# An antibody Fv against an Acetobacter plasmid stabilization protein

The binder covers an N-terminal loop, a strand and neighbouring helices of a plasmid stabilization protein from Acetobacter orientalis. This surface mixes hydrophobic side chains with lysines and arginines. The structures and binding changes described here all come from computation, not measurement.

Target: MTLRALYTLKFRPKAADAFNKLDKPKREQLAKKLQQRLLNPRVSSAQLRGDLAGLYKIKMKGIRAVYQVKDDEMILLVLVIDKRENDDVYK

Starting design: VH: QVQLQQSGAELVRPGASVTLSCKASGYDFTSHAMHWVKQTPVHGLEWIGTIHPLLRWEAYNQKFKGKAILTAGKSSSTAYMELRSLTSEDSAVYYCTGMIGRGDYWGQGTLVTVSA VL: DVVMTQTPLSLPVSLGDQASISCRSSQSLVDEDGVTLLHWYLQKPGQSPNLLIYKVSERFSGVPDRFSGSGSGTDFTLKISRVEAEDLGVYFCSQMDPDTMTFGGGTKLEIK

Co-folded model of the target and the binder:
Amino acid sequence: MTLRALYTLKFRPKAADAFNKLDKPKREQLAKKLQQRLLNPRVSSAQLRGDLAGLYKIKMKGIRAVYQVKDDEMILLVLVIDKRENDDVYK
Amino acid sequence: QVQLQQSGAELVRPGASVTLSCKASGYDFTSHAMHWVKQTPVHGLEWIGTIHPLLRWEAYNQKFKGKAILTAGKSSSTAYMELRSLTSEDSAVYYCTGMIGRGDYWGQGTLVTVSA
Amino acid sequence: DVVMTQTPLSLPVSLGDQASISCRSSQSLVDEDGVTLLHWYLQKPGQSPNLLIYKVSERFSGVPDRFSGSGSGTDFTLKISRVEAEDLGVYFCSQMDPDTMTFGGGTKLEIK
């Protein structure tokens, strides 16, 4: 087990825009989960499969964030944040 | 390298407010959380709160809500903590601290003395 | 609220002794991802605290192998296999959660 303290948080531009458009309660909930992942980003239960294998998710009410872990650079890169407030009606 | 430089000692009167600063250098300031910690002989180390500039997120120890306000100047790479309505109970050493990459970093501490 | 209880409050030793410091939390420190963010710090006289052990048992960079951490759930231990003069000071355990951070009351390691 490597001695890793804390990853640097980065957003792709569209993910940053989506994050900044979240209402305050949702933004704070996602921020809390991101901070947990910055200390231990490789959570096996959060790993995506198929075409997204090797990436990780954070799922919460109405929102899914997808991130990439770059261990050599100590970066957690948020790739996309999908809004799902009316998911059961949509599609 | 990574350095956290805190502002100098403060001697203040009860009822006043004071703002302490923590200037960060050597890393991407906005992409990391900054924590503030109070130290007294009686209570040891007490976490005051945390700010993450990029996430626009703050969390406070309930004991310090209303007492402490955390802010950050992104362009100056400086974290700030305002302490309001000072009493003798606020006399302490205050630290800023954070983990960046594989490092653990603490400021040198700021002594605040509240005296009539 | 998580309460961190350290014992003993003062630990007098002779150089070369083994030392053991206990930290107990009021509730499990295992987070929803199965991670335990329990850390140990040493504060030497006149210095800021320095991280020794991260995530229960991981020695921080530059920390001698005479320091070891162990434990799970609510009970954690820091051991020093052979105390040296540079090890003297106050030891703190801490837990970290995105919403909170809590320190134990400290253990002063001092010469008999």

Numbering is sequential along each chain. Binder residues are marked VH or VL, and unmarked residues belong to the target.

## 1. VH Ser31 to Gly, VH Trp57 to Phe

VH Ser31 hydrogen-bonds to the Leu9 backbone through both its side chain and its main chain, while VH Trp57 rests on Ala31 and Gln35. The pair is predicted to be beneficial and becomes the current lead. Glycine keeps the main-chain bond and phenylalanine adds Lys32, although VL Asp33 loses its salt bridge to Arg37. Neither mutation can be credited alone.

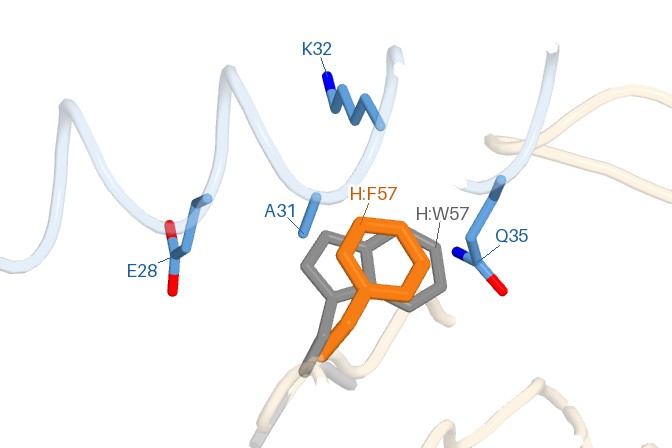
VH Trp57 to Phe beside Glu28, Ala31, Lys32 and Gln35, with the old side chain gray, the new orange and target residues blue. Here and below, any dashes link polar atoms that lie close in one sampled model; a bond that most other predictions lack is treated as absent in the text.

## 2. VL Asp31 to Asn

The aspartate only grazes Gln36. The mutant ranks better and is carried forward. Asparagine touches just as lightly, but VL Asp33 regains Arg37. Removing one of three consecutive negative charges may help this loop settle.

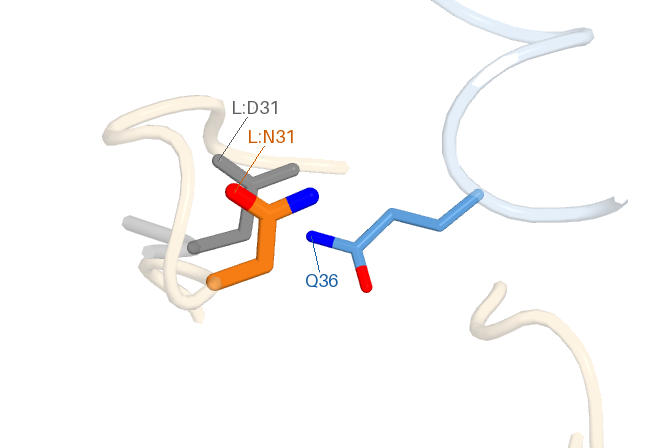
VL Asp31 to Asn beside Gln36.

## 3. VH Leu54 to Gly

This CDR-H2 leucine lies against Leu9 and Phe11. By the model, the variant is far less likely to bind. Glycine makes no lasting contact, probably leaving the hydrophobic patch uncovered.

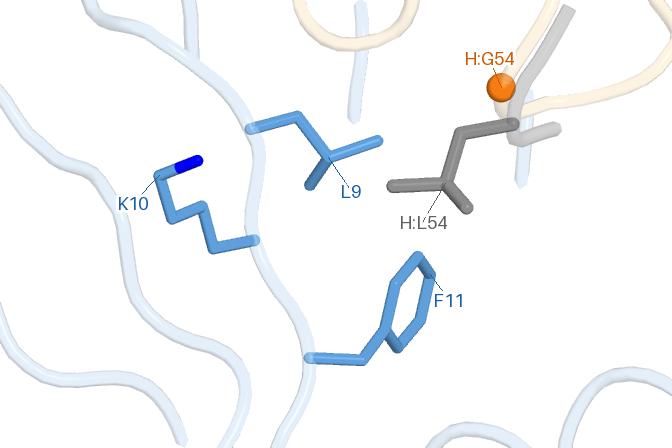
VH Leu54 to Gly beside Leu9, Lys10 and Phe11.

## 4. VH Gly31 to Asn, VL Glu32 to Ile

VH Gly31 bonds to the Leu9 backbone, and VL Glu32 pairs with Lys33 and touches Gln36. The change is predicted to be strongly deleterious. No reliable binding geometry emerges, so crowding at the strand and loss of the salt bridge remain only possible causes.

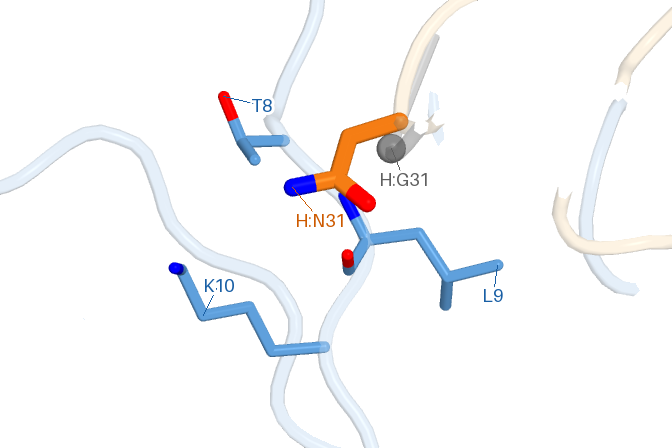
VH Gly31 to Asn beside Thr8, Leu9 and Lys10.

## 5. VH Arg56 to Tyr

The arginine lies against Arg27 despite their like charges. Its replacement ranks far worse. Tyrosine merely brushes Asn20, suggesting that the long, flexible arginine provides contact worth more than the repulsion costs.

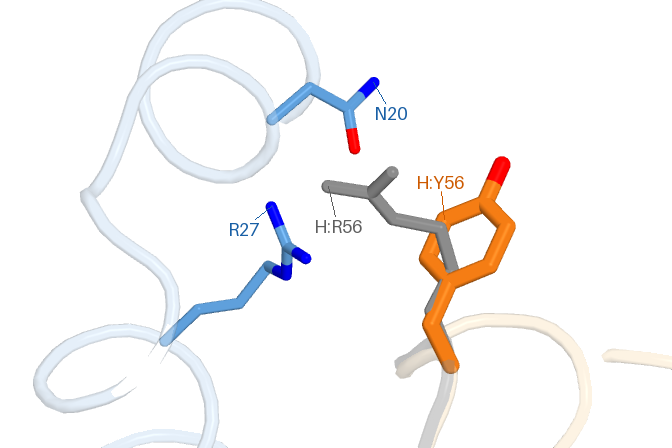
VH Arg56 to Tyr beside Asn20 and Arg27.

## 6. VH Asp28 to Leu, Gly31 to Ser, Leu55 to Ile, Phe57 to Tyr

VH Asp28 pairs with Lys10, and VH Gly31 bonds to Leu9. VH Leu55 nestles among Leu9, Phe11, Phe19, Ala31 and Gln35, while VH Phe57 covers Ala31, Lys32 and Gln35. Predicted binding falls sharply. The model cannot place this variant reliably, though the removed charge and altered branching are plausible causes.

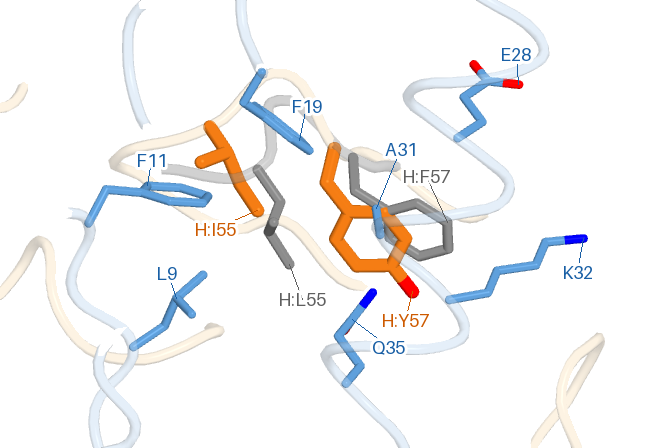
VH Leu55 to Ile and VH Phe57 to Tyr, laid onto the earlier design's pose, near Leu9, Phe11, Phe19, Ala31 and Gln35.

## 7. VH Gly101 to Tyr; VL Asn31 to Asp, Phe60 to Thr, Asp99 to Val

VH Gly101 bonds to the Leu6 backbone and VL Asp99 pairs with Lys32. VL Asn31 grazes Gln36, and VL Phe60 has no regular partner. The combination ranks far worse. VL Asp31 gains a hydrogen bond to Gln36, but the backbone bond and salt bridge disappear, which probably matters more.

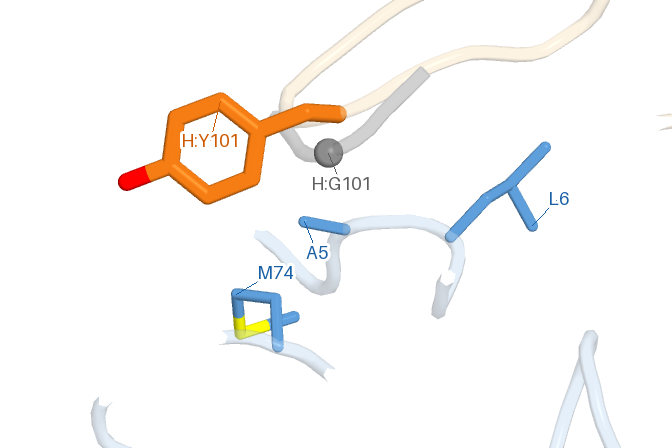
VH Gly101 to Tyr beside Ala5, Leu6 and Met74.

## 8. VH Phe57 to Tyr, VH Arg102 to Glu

VH Phe57 covers Ala31, Lys32 and Gln35, while VH Arg102 sits near the like-charged Arg4. The variant is less likely to bind, by the model. Tyrosine loses Lys32, and glutamate touches Ala5 without pairing with Arg4, so the charge reversal apparently earns little.

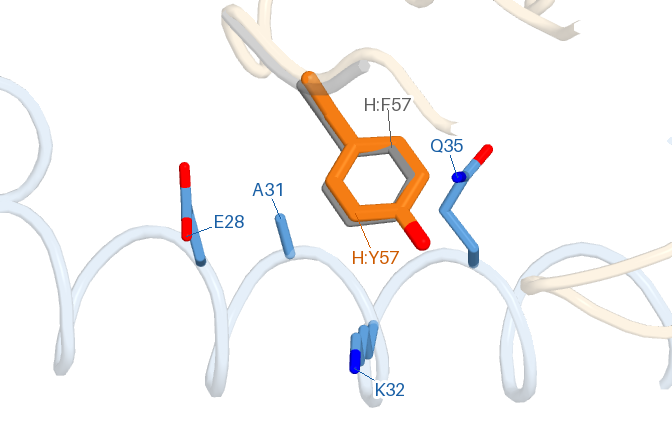
VH Phe57 to Tyr beside Glu28, Ala31, Lys32 and Gln35.

## 9. VL Tyr54 to Trp

This framework tyrosine rests on Leu3. The mutation is predicted to be beneficial and joins the current lead. Tryptophan contacts Arg4 and Leu39 instead, its larger ring probably bridging two separate target loops.

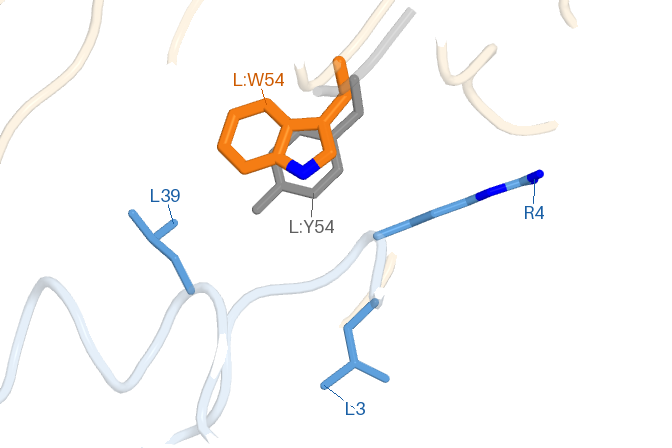
VL Tyr54 to Trp beside Leu3, Arg4 and Leu39.

## 10. VH Asp28 to Glu, Gly101 to Asp; VL Asp33 to Ser, Pro98 to Arg

VH Asp28 and VL Asp33 pair with Lys10 and Arg37, respectively. VH Gly101 bonds to Leu6, and VL Pro98 lies on Lys32, Gln35 and Gln36. Together the mutations rank far worse. Both salt bridges, the backbone bond and most of the proline's contacts vanish. A new hydrogen bond from VL Ser33 to Asn40 seems poor compensation.

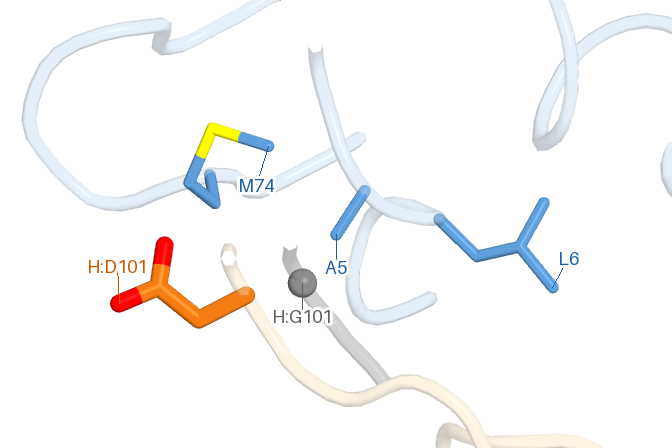
VH Gly101 to Asp beside Ala5, Leu6 and Met74.

## 11. VH Asp28 to Tyr, Leu55 to Val; VL Asp33 to Lys, Phe60 to Trp

The aspartates pair with Lys10 and Arg37, VH Leu55 fills the hollow by Phe19, and VL Phe60 skims Arg4. The predicted effect is strongly deleterious. The resulting complex is too uncertain to interpret, though a lysine facing Arg37 would be expected to repel it.

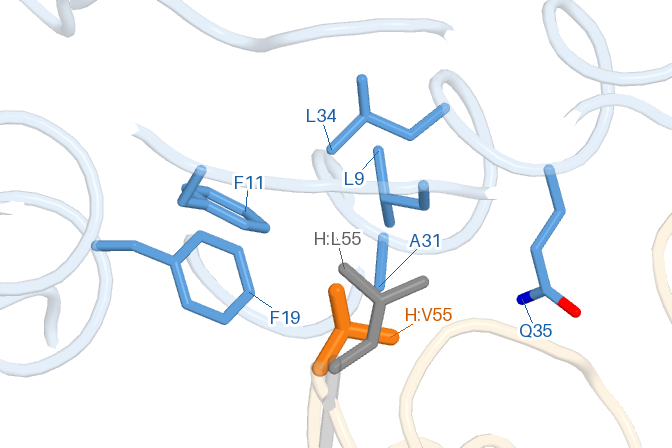
VH Leu55 to Val near Leu9, Phe11, Phe19, Ala31, Leu34 and Gln35.

## 12. VL Glu58 to Asp

The glutamate forms a salt bridge with Arg4. Shortening it is predicted to be neutral, and the current lead stands. Aspartate touches Thr2 and Arg4 without the bridge, suggesting some tolerance here.

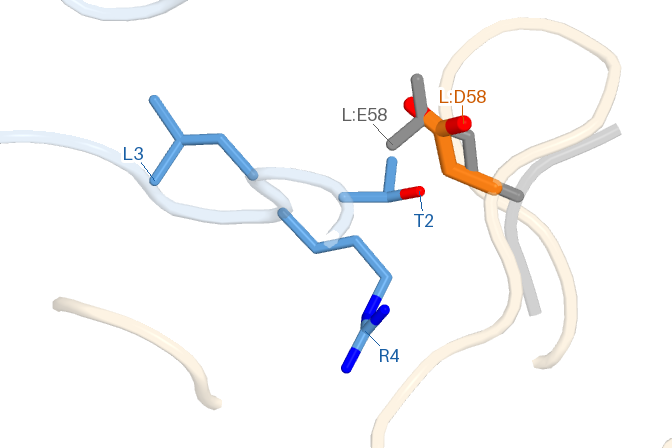
VL Glu58 to Asp beside Thr2, Leu3 and Arg4.

## 13. VH Leu55 to Ala, VH Phe57 to Leu

VH Leu55 reaches Leu9, Phe11 and Phe19, and both residues lean on Ala31 and Gln35. The model finds this variant far less likely to bind. Alanine makes only glancing contacts and the new leucine misses Ala31, so the smaller pair probably underfills the surface.

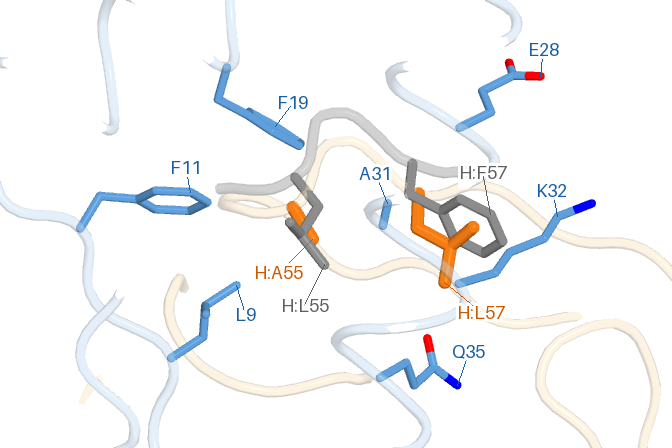
VH Leu55 to Ala and VH Phe57 to Leu near Leu9, Phe11, Phe19, Ala31, Lys32 and Gln35.

## 14. VH Leu54 to Lys

The leucine covers Leu9 and Phe11. The mutant ranks far worse. Lysine keeps both contacts and adds a hydrogen bond to the Leu9 backbone, but brings positive charge near Lys10. Taken with step 3, this suggests that the site needs nonpolar bulk.

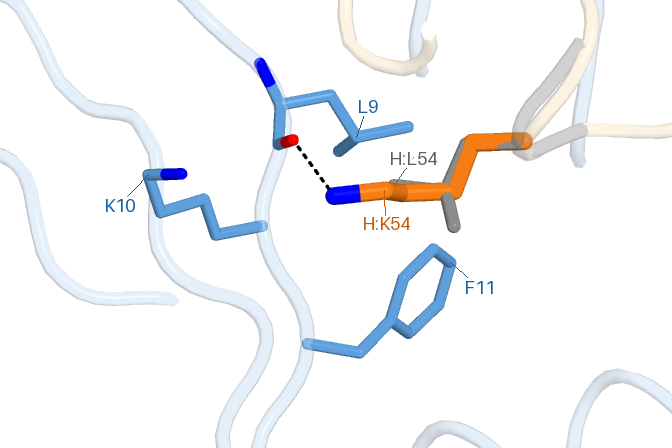
VH Leu54 to Lys beside Leu9, Lys10 and Phe11.

## 15. VH Pro53 to Val, Phe57 to Trp; VL Leu37 to Val, Glu58 to Asp

VH Pro53 has no regular partner, and VH Phe57 covers Ala31, Lys32 and Gln35. VL Leu37 grazes Leu39, while VL Glu58 pairs with Arg4. The set is predicted to be beneficial and is kept. The restored tryptophan adds Glu28, the aspartate holds the salt bridge, and neither valine gains contacts. Broader coverage of the helix may help, but its share is not isolated.

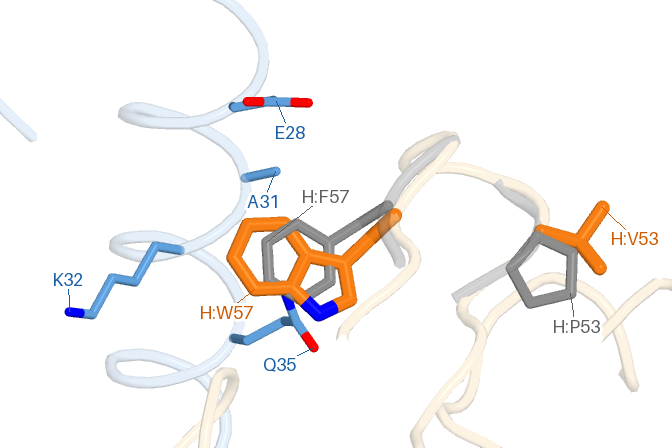
VH Phe57 to Trp and VH Pro53 to Val, with Glu28, Ala31, Lys32 and Gln35.

## What the target asks of a binder

The best design, from step 15, ranks far better than the start and has a confidently predicted interface. It carries VH Gly31 and Val53, and VL Asn31, Val37, Trp54 and Asp58.

Final design: VH: QVQLQQSGAELVRPGASVTLSCKASGYDFTGHAMHWVKQTPVHGLEWIGTIHVLLRWEAYNQKFKGKAILTAGKSSSTAYMELRSLTSEDSAVYYCTGMIGRGDYWGQGTLVTVSA VL: DVVMTQTPLSLPVSLGDQASISCRSSQSLVNEDGVTVLHWYLQKPGQSPNLLIWKVSDRFSGVPDRFSGSGSGTDFTLKISRVEAEDLGVYFCSQMDPDTMTFGGGTKLEIK

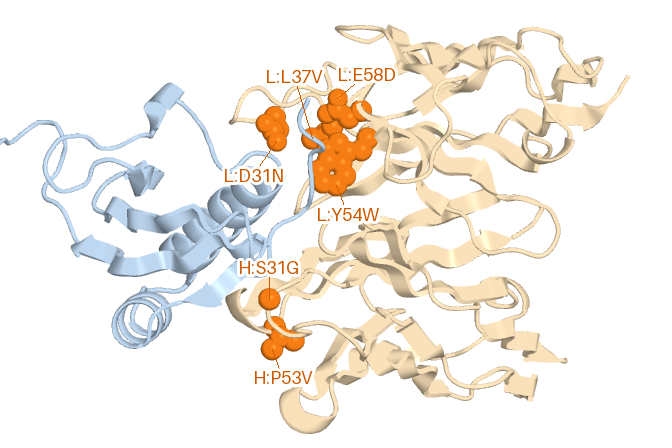
The final complex, with the target pale blue, the binder pale orange and side chains that differ from the start as orange spheres.

The predictions favor a hydrophobic centre, with leucines at VH 54 and 55 against Leu9, Phe11 and Phe19, and phenylalanine or tryptophan at VH 57 on the helix. Single mutations support VH Leu54, VH Arg56 beside Arg27, an uncharged VL Asn31, and VL Trp54 between Arg4 and Leu39.

Around this centre, the favored designs keep acids at VH 28 and VL 32, 33, 58 and 99, facing Lys10, Lys33, Arg37, Arg4 and Lys32, respectively. They also keep VL Pro98 on the helix and glycines at VH 31 and 101, where backbone meets backbone. Most of this evidence comes from combined mutations, so it is less certain.

The model argues against shrinking the central leucines, placing positive charge beside Lys10, adding bulk at the backbone contacts, and giving up the surrounding salt bridges.